Shaping a minibinder for a bacterial PqqD family protein

A tryptophan, broad and flat, stands out on one helix of the target, a bacterial PqqD family protein. Around it lie leucines, a methionine and several arginines, and a β-strand runs nearby. The binder is a 93-residue miniprotein. All structures and effects described here are computed, and none comes from measurement.

Target sequence: MVGLIKKEFERRKGLSPDILRRARPVRNPVVESEAIENGVVLRAPLDSQPRPWLAKLARKMKLPETRTFELEAVGATVWELCDGKRTFGGIADELRKRYKMNRLEAEASLTAFLQTLTQRRLITMLLPKEEKKR

Starting binder: NHVKASDPVDALLAIEEVIMAAEAAGLPGVPITLDIEFRGKIYTAKMEYVSKTGKWYIRLPFEGRIYYLVRKDGDMSLATEEEKEIAKRLLNN

At the start, the binder's first helix lays Pro8, Val9, Leu12 and Leu13 against a mostly hydrophobic target surface that includes Trp53, Leu54, Leu57 and Leu63. The binder's Asp10 and Glu16 form salt bridges with target Arg67 and Arg51, respectively. Each step makes substitutions in the binder and is compared with the running best, initially this design.

The first step combines Asp7→Tyr, Pro8→Ala, Leu13→Phe and Glu17→Leu. Asp7 hydrogen-bonds to target Thr68, Pro8 rests on target Leu63 and Pro64, and Leu13 meets target Arg51, Leu54 and Arg67. Glu17 has no consistent partner. The set is predicted to weaken binding greatly and is discarded. No reliable binding arrangement emerges, so the damage cannot be traced to any one substitution.

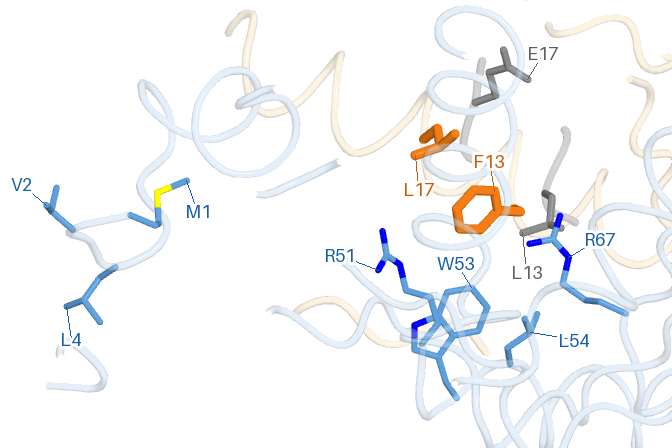
Leu13→Phe and Glu17→Leu are shown with target residues including Arg51, Trp53, Leu54 and Arg67, with old side chains in gray, new ones in orange and the target's in blue. Dashes in these pictures mark polar contacts in a single prediction; the discussion ignores those that don't recur across predictions.

Step two is Glu16→Leu, at a helix position that lies against target Trp53 and pairs with target Arg51. Predicted binding is essentially unchanged, and the glutamate stays. Leucine still touches both residues, and binder Asp75 also reaches Trp53. Nonpolar contact may make up for the missing salt bridge in this arrangement.

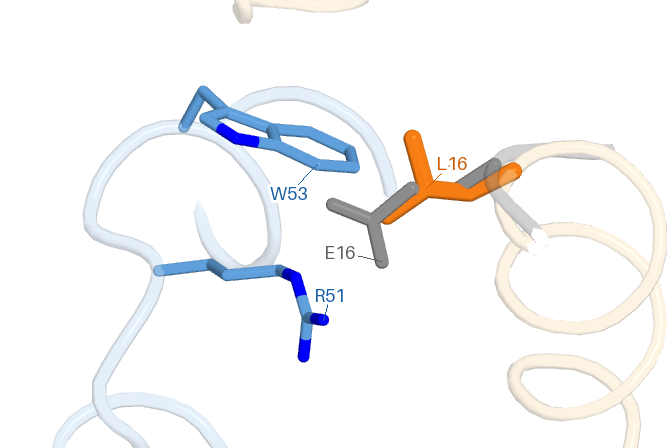
Glu16→Leu is shown beside target Arg51 and Trp53.

In step three, Phe38→Leu alters a residue of the binder's first strand that has no regular contact with the target. The variant performs about equally in silico and is not adopted. Leu38 also stays clear of the target, and small gains and losses elsewhere appear to cancel.

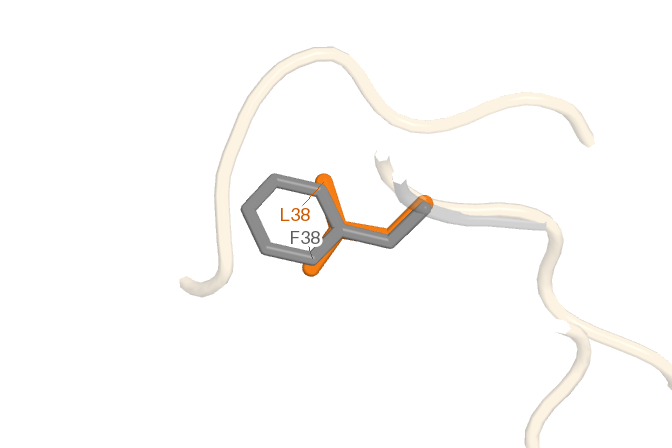
Phe38→Leu is shown with the old binder laid onto the new pose and no target residue close enough to draw.

Step four, Leu60→Ile, changes a third-strand residue that only grazes target Met61. The substitution is computed to be neutral, so leucine remains. Isoleucine gives up that faint contact, which probably contributed little.

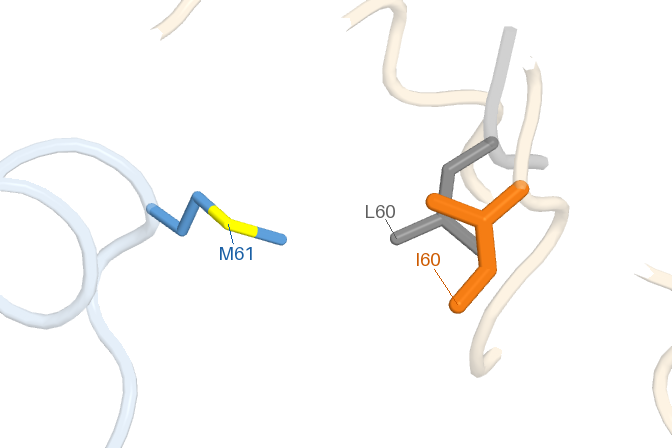
Leu60→Ile is shown near target Met61.

Step five brings together Pro8→Ile, Leu12→Phe, Arg65→Ser and Met76→Phe. Pro8 touches target Leu63 and Pro64, while Leu12 nestles among target Trp53, Leu54, Leu57, Met61 and Leu63. Arg65 brushes target Lys62, and Met76 covers target Trp53 and Leu57. Predicted stability hardly moves, and the running best stands. Ile8 keeps Leu63, Phe12 keeps all but Leu54, Phe76 keeps Trp53, and Ser65 has no partner. The patch seems to accept other hydrophobic shapes without rewarding the extra bulk.

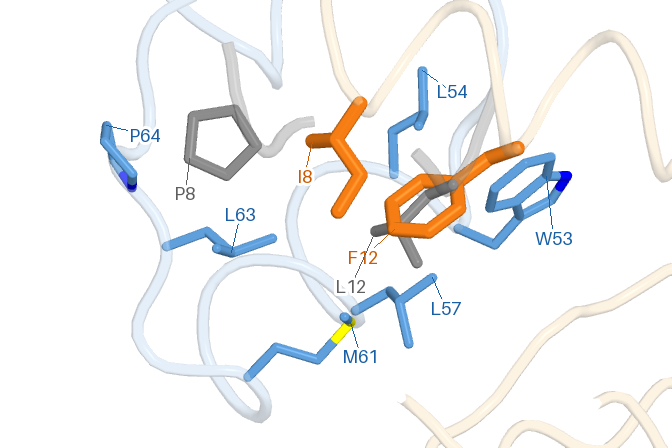
Leu12→Phe and Pro8→Ile are shown against target Trp53, Leu54, Leu57, Met61, Leu63 and Pro64.

Step six applies Asp7→His, Leu12→Gln, Glu17→Phe and Leu78→Tyr. Asp7 bonds to target Thr68, Leu12 fills the hydrophobic patch, Glu17 is unpaired, and Leu78 leans on target Leu57 and Lys60. Together they are predicted to destabilize the complex severely, and all are dropped. The binder has no dependable position on the target. A polar glutamine in the oily patch is a plausible cause, though the other substitutions may share the blame.

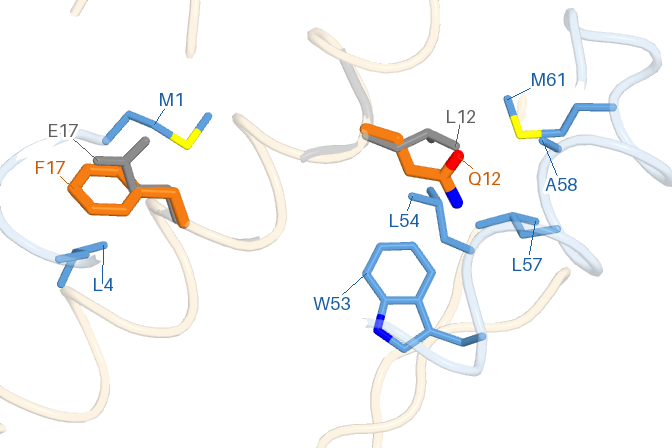
Leu12→Gln and Glu17→Phe are shown with the variant laid onto the earlier pose, near target residues including Trp53, Leu54, Leu57 and Met61.

Step seven comprises Ser6→Glu, Asp10→Glu, Glu16→Asp and Leu34→Asp. Ser6 and Leu34 make no lasting target contact, while Asp10 pairs with target Arg67 and Glu16 with target Arg51. This combination is predicted to boost binding and becomes the running best. The binder shifts on the target. Glu10, longer by one methylene, bridges both Arg67 and Arg120, while Asp16 retains Arg51 and Trp53 and Asp34 stays out of the interface. Glu6 forms a backbone hydrogen bond with target Thr68, although its charge lies near that of target Glu70. The binder's N-terminal tail also settles, with His2 on target Phe113 and Val3 on target Phe69 and Leu71. The broader interface probably explains the gain, but this step cannot apportion the credit.

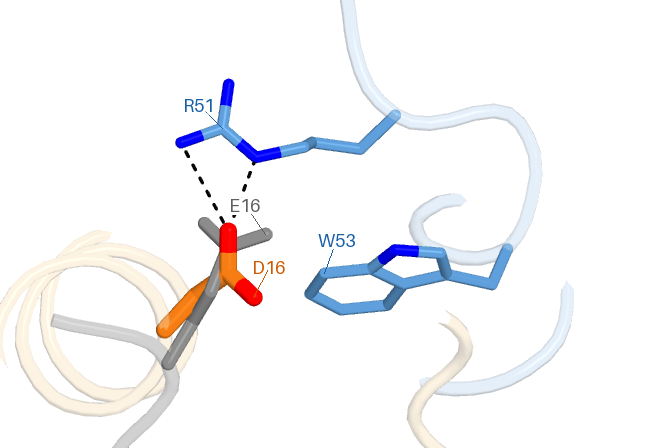
Glu16→Asp is shown beside target Arg51 and Trp53.

Step eight is Pro31→Ala, in a binder loop with no steady hold on the target. It sharply underperforms in silico, and proline is retained. Alanine makes no contact either, yet binder His2 loses target Phe113 and binder Val9 loses target Leu54. Proline's ring may help fix the binder's shape, although the contacts do not establish this.

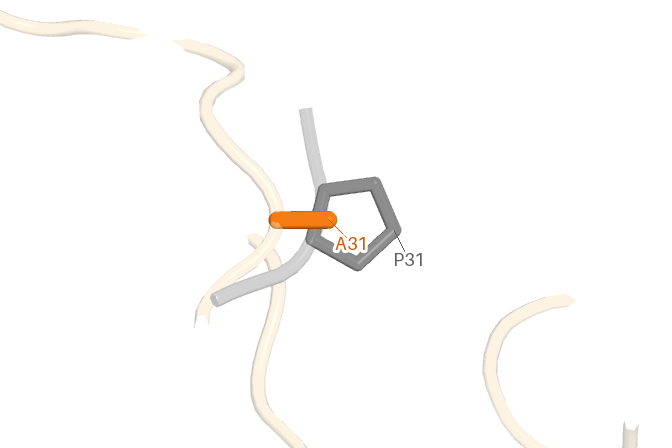
Pro31→Ala is shown with the old binder laid onto the new pose and no target residue within drawing range.

In step nine, Leu27→Pro changes another loop residue without a target partner. The substitution is predicted to stabilize the complex and is carried forward. Pro27 touches nothing on the target, and binder His2 actually leaves target Phe113, so contacts do not explain the gain. A stiffer loop is one possibility.

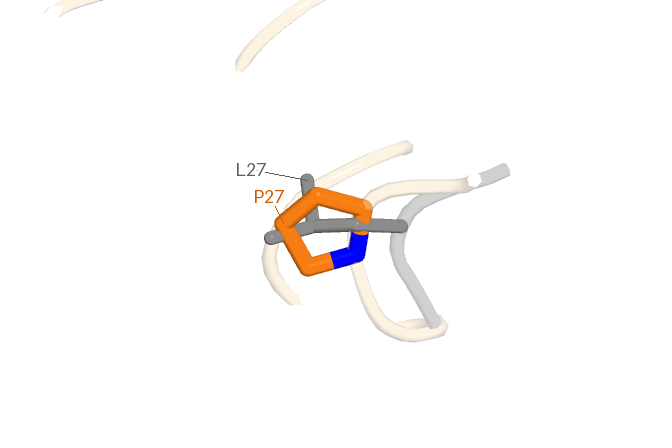
Leu27→Pro is shown with no target residue near enough to appear.

Step ten, Leu13→Ala, shortens a helix side chain that now rests on target Leu54 and Arg67. Binding is predicted to diminish steeply, so leucine is kept. Ala13 touches target Arg51 and hydrogen-bonds to it through the backbone, but no longer reaches Leu54 or Arg67. Binder Asp7 and Val9 also lose Arg67. A methyl group is probably too small to fill the space and support the arginine.

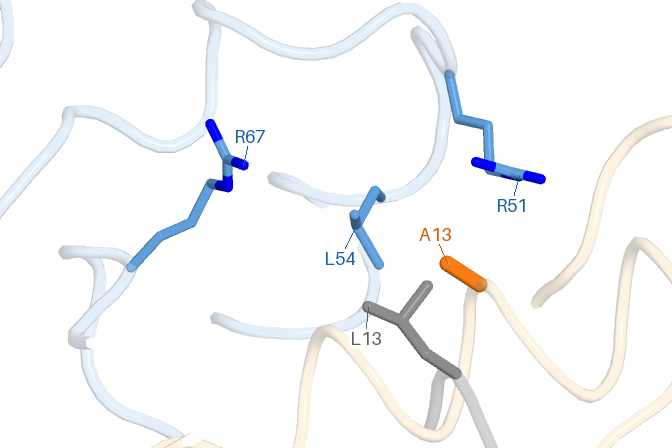
Leu13→Ala is shown with target Arg51, Leu54 and Arg67.

Step eleven makes Asp16→Ile, where aspartate pairs with target Arg51 and touches target Trp53. The change is computed to be highly unfavorable and is rejected. Isoleucine keeps Trp53 but forfeits the salt bridge. The binder's tail also loosens, as Val3 leaves target Phe69 and Thr116 and Glu6 loses its backbone bond. Leucine was tolerated here in step two, so charge is not always required. It may matter more in the shifted arrangement, or β-branched isoleucine may suit this helix position less well.

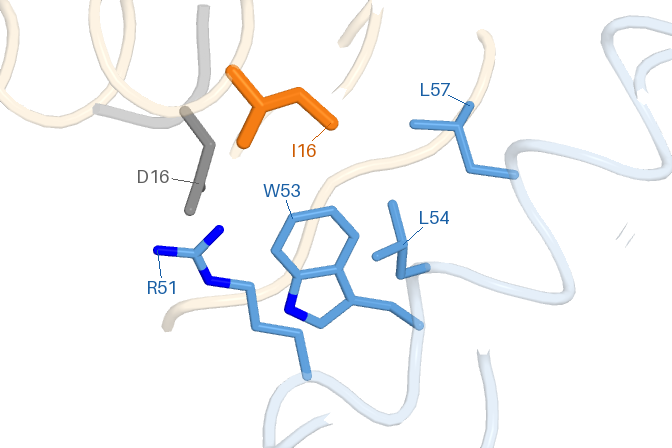
Asp16→Ile is shown with the old binder laid onto the new pose, beside target Arg51, Trp53, Leu54 and Leu57.

Step twelve is Gly40→Asp, at a loop position with no regular target contact. It is predicted to weaken binding drastically, and glycine stays. Asp40 gains no partner, while binder Glu6 stops resting on target Thr68 and binder Asp7 loses its salt bridge to target Arg67. These remote losses have no direct explanation, though the loop may need backbone angles that glycine adopts most easily.

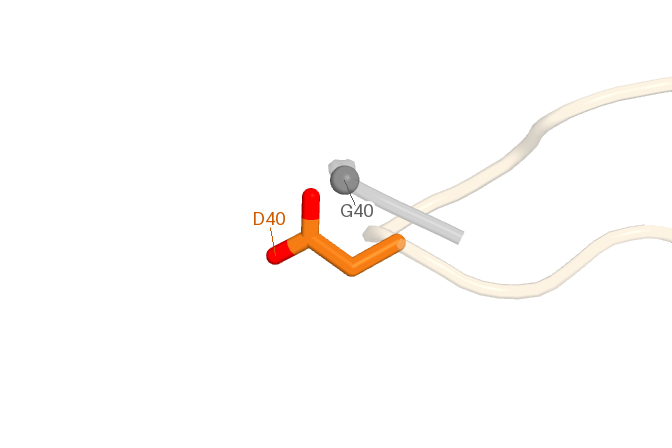
Gly40→Asp is shown with no target residue close enough to draw.

Step thirteen joins Asp7→Glu, Glu10→Asp, Met20→Glu and Leu60→Phe. Asp7 engages target Arg67 and Thr68, and Glu10 spans target Arg67 and Arg120. Met20 skims target Arg51, while Leu60 is now out of contact. The variant underperforms in silico and is set aside. Glu20 gains a salt bridge to Arg51 and Phe60 brushes target Met61, but Glu7 loses Arg67 and Asp10 loses Arg120. Binder Val3 also leaves target Phe69, Leu71 and Phe113. The losses seem to outweigh the new ion pair.

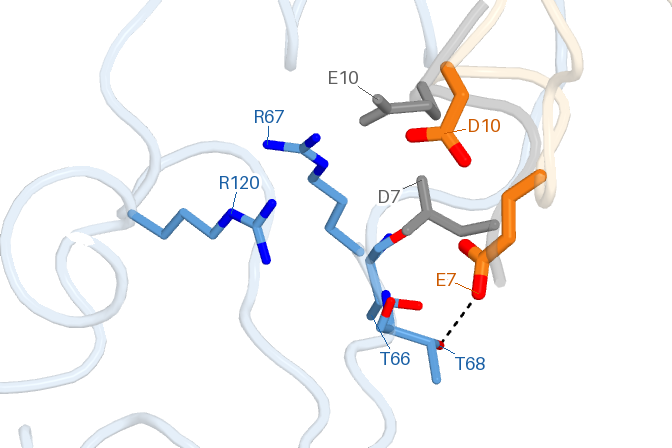
Asp7→Glu and Glu10→Asp are shown with target Thr66, Arg67, Thr68 and Arg120.

Step fourteen takes Glu10→Asp alone, shortening the side chain that links target Arg67 and Arg120. This is predicted to destabilize the complex, so glutamate remains. Aspartate reaches only Arg67, binder Asp7 loses its bridge to that arginine, and binder Glu6 lets go of target Thr68. Because the charge is the same, reach is the likely difference, which suggests that Glu10 contributed to the gain in step seven.

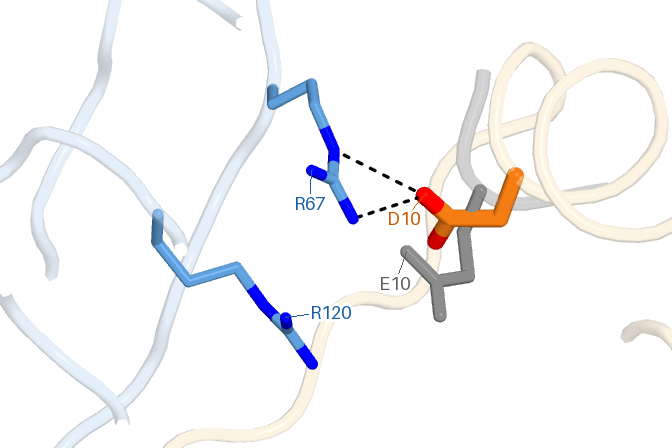
Glu10→Asp is shown with target Arg67 and Arg120.

Step fifteen groups Asn1→Gln, Met20→His, Tyr67→Met and Gly74→Val. Asn1 touches target Val74 and Phe113, Met20 skims target Arg51, and Tyr67 lies on target Met61. The backbone of Gly74 hydrogen-bonds to target Trp53. The group is computed to be strongly unfavorable and goes no further. No trustworthy complex is obtained. Valine could distort the glycine loop beside the tryptophan, but that effect is not isolated.

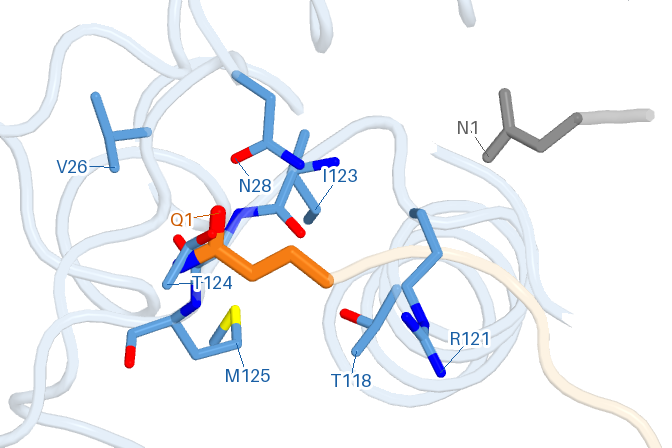
Asn1→Gln is shown with the variant laid onto the earlier pose, near target residues including Val26, Asn28, Thr118 and Arg121.

Step sixteen is Glu6→Leu. The glutamate touches target Thr68 and bonds to it backbone to backbone, with its carboxylate close to target Glu70. The substitution is predicted to strengthen binding and enters the running best. Leucine preserves the backbone bond and lies along target Thr68, Phe69 and Glu70. Binder Asp7 trades its Arg67 salt bridge for hydrogen bonds to target Thr66 and Thr68. Replacing a repulsive charge with nonpolar contact probably accounts for the gain.

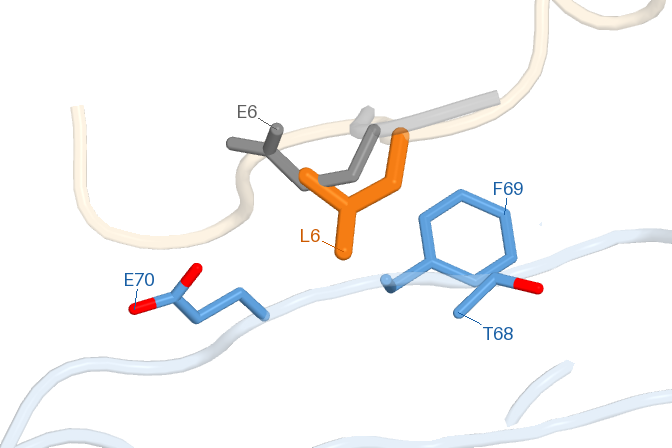
Glu6→Leu is shown along target Thr68, Phe69 and Glu70.

This variant is the best overall. It differs from the start by Ser6→Leu, Asp10→Glu, Glu16→Asp, Leu27→Pro and Leu34→Asp, and it far outperforms that design in silico, with a confidently modelled interface.

Final binder: NHVKALDPVEALLAIDEVIMAAEAAGPPGVPITDDIEFRGKIYTAKMEYVSKTGKWYIRLPFEGRIYYLVRKDGDMSLATEEEKEIAKRLLNN

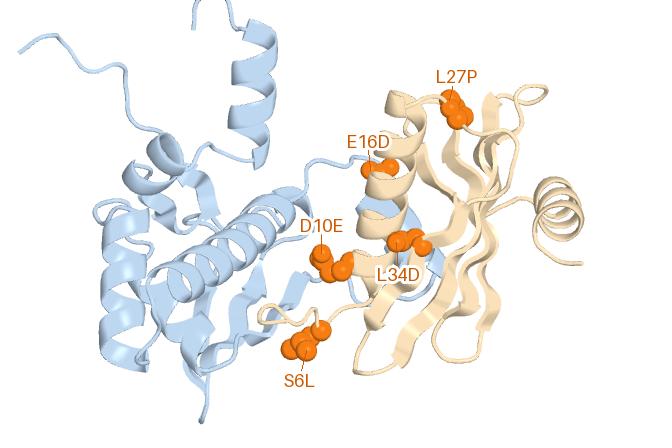
The whole final complex is shown with the target in pale blue, the binder in pale orange and the side chains that differ from the start as orange spheres.

The predictions favor a hydrophobic center against the target's Trp53, Leu54, Leu57, Met61 and Leu63. Binder Pro8, Val9, Leu12 and Leu13 supply it, flanked by Tyr67, Met76, Leu78 and the backbone of Gly74. At the rim they favor acids that reach the target's arginines: glutamate at binder position 10 for Arg67 and Arg120, and aspartate at 16 for Arg51, which binder Glu17 also engages in the final model. Along the target strand from Thr68 to Glu70, they favor backbone hydrogen bonds from binder positions 4 and 6, a nonpolar side chain at 6 and a polar partner such as Asp7 for the threonines. Binder Val3 adds hydrophobic contact with target Phe69, Leu71 and Phe113.

The predictions disfavor an acid beside target Glu70, shorter side chains at binder positions 10 and 13, and isoleucine at 16. Polar residues in the hydrophobic center are suspect, on weaker evidence. Away from the interface, the predictions favor keeping the binder's Pro27, Pro31 and Gly40.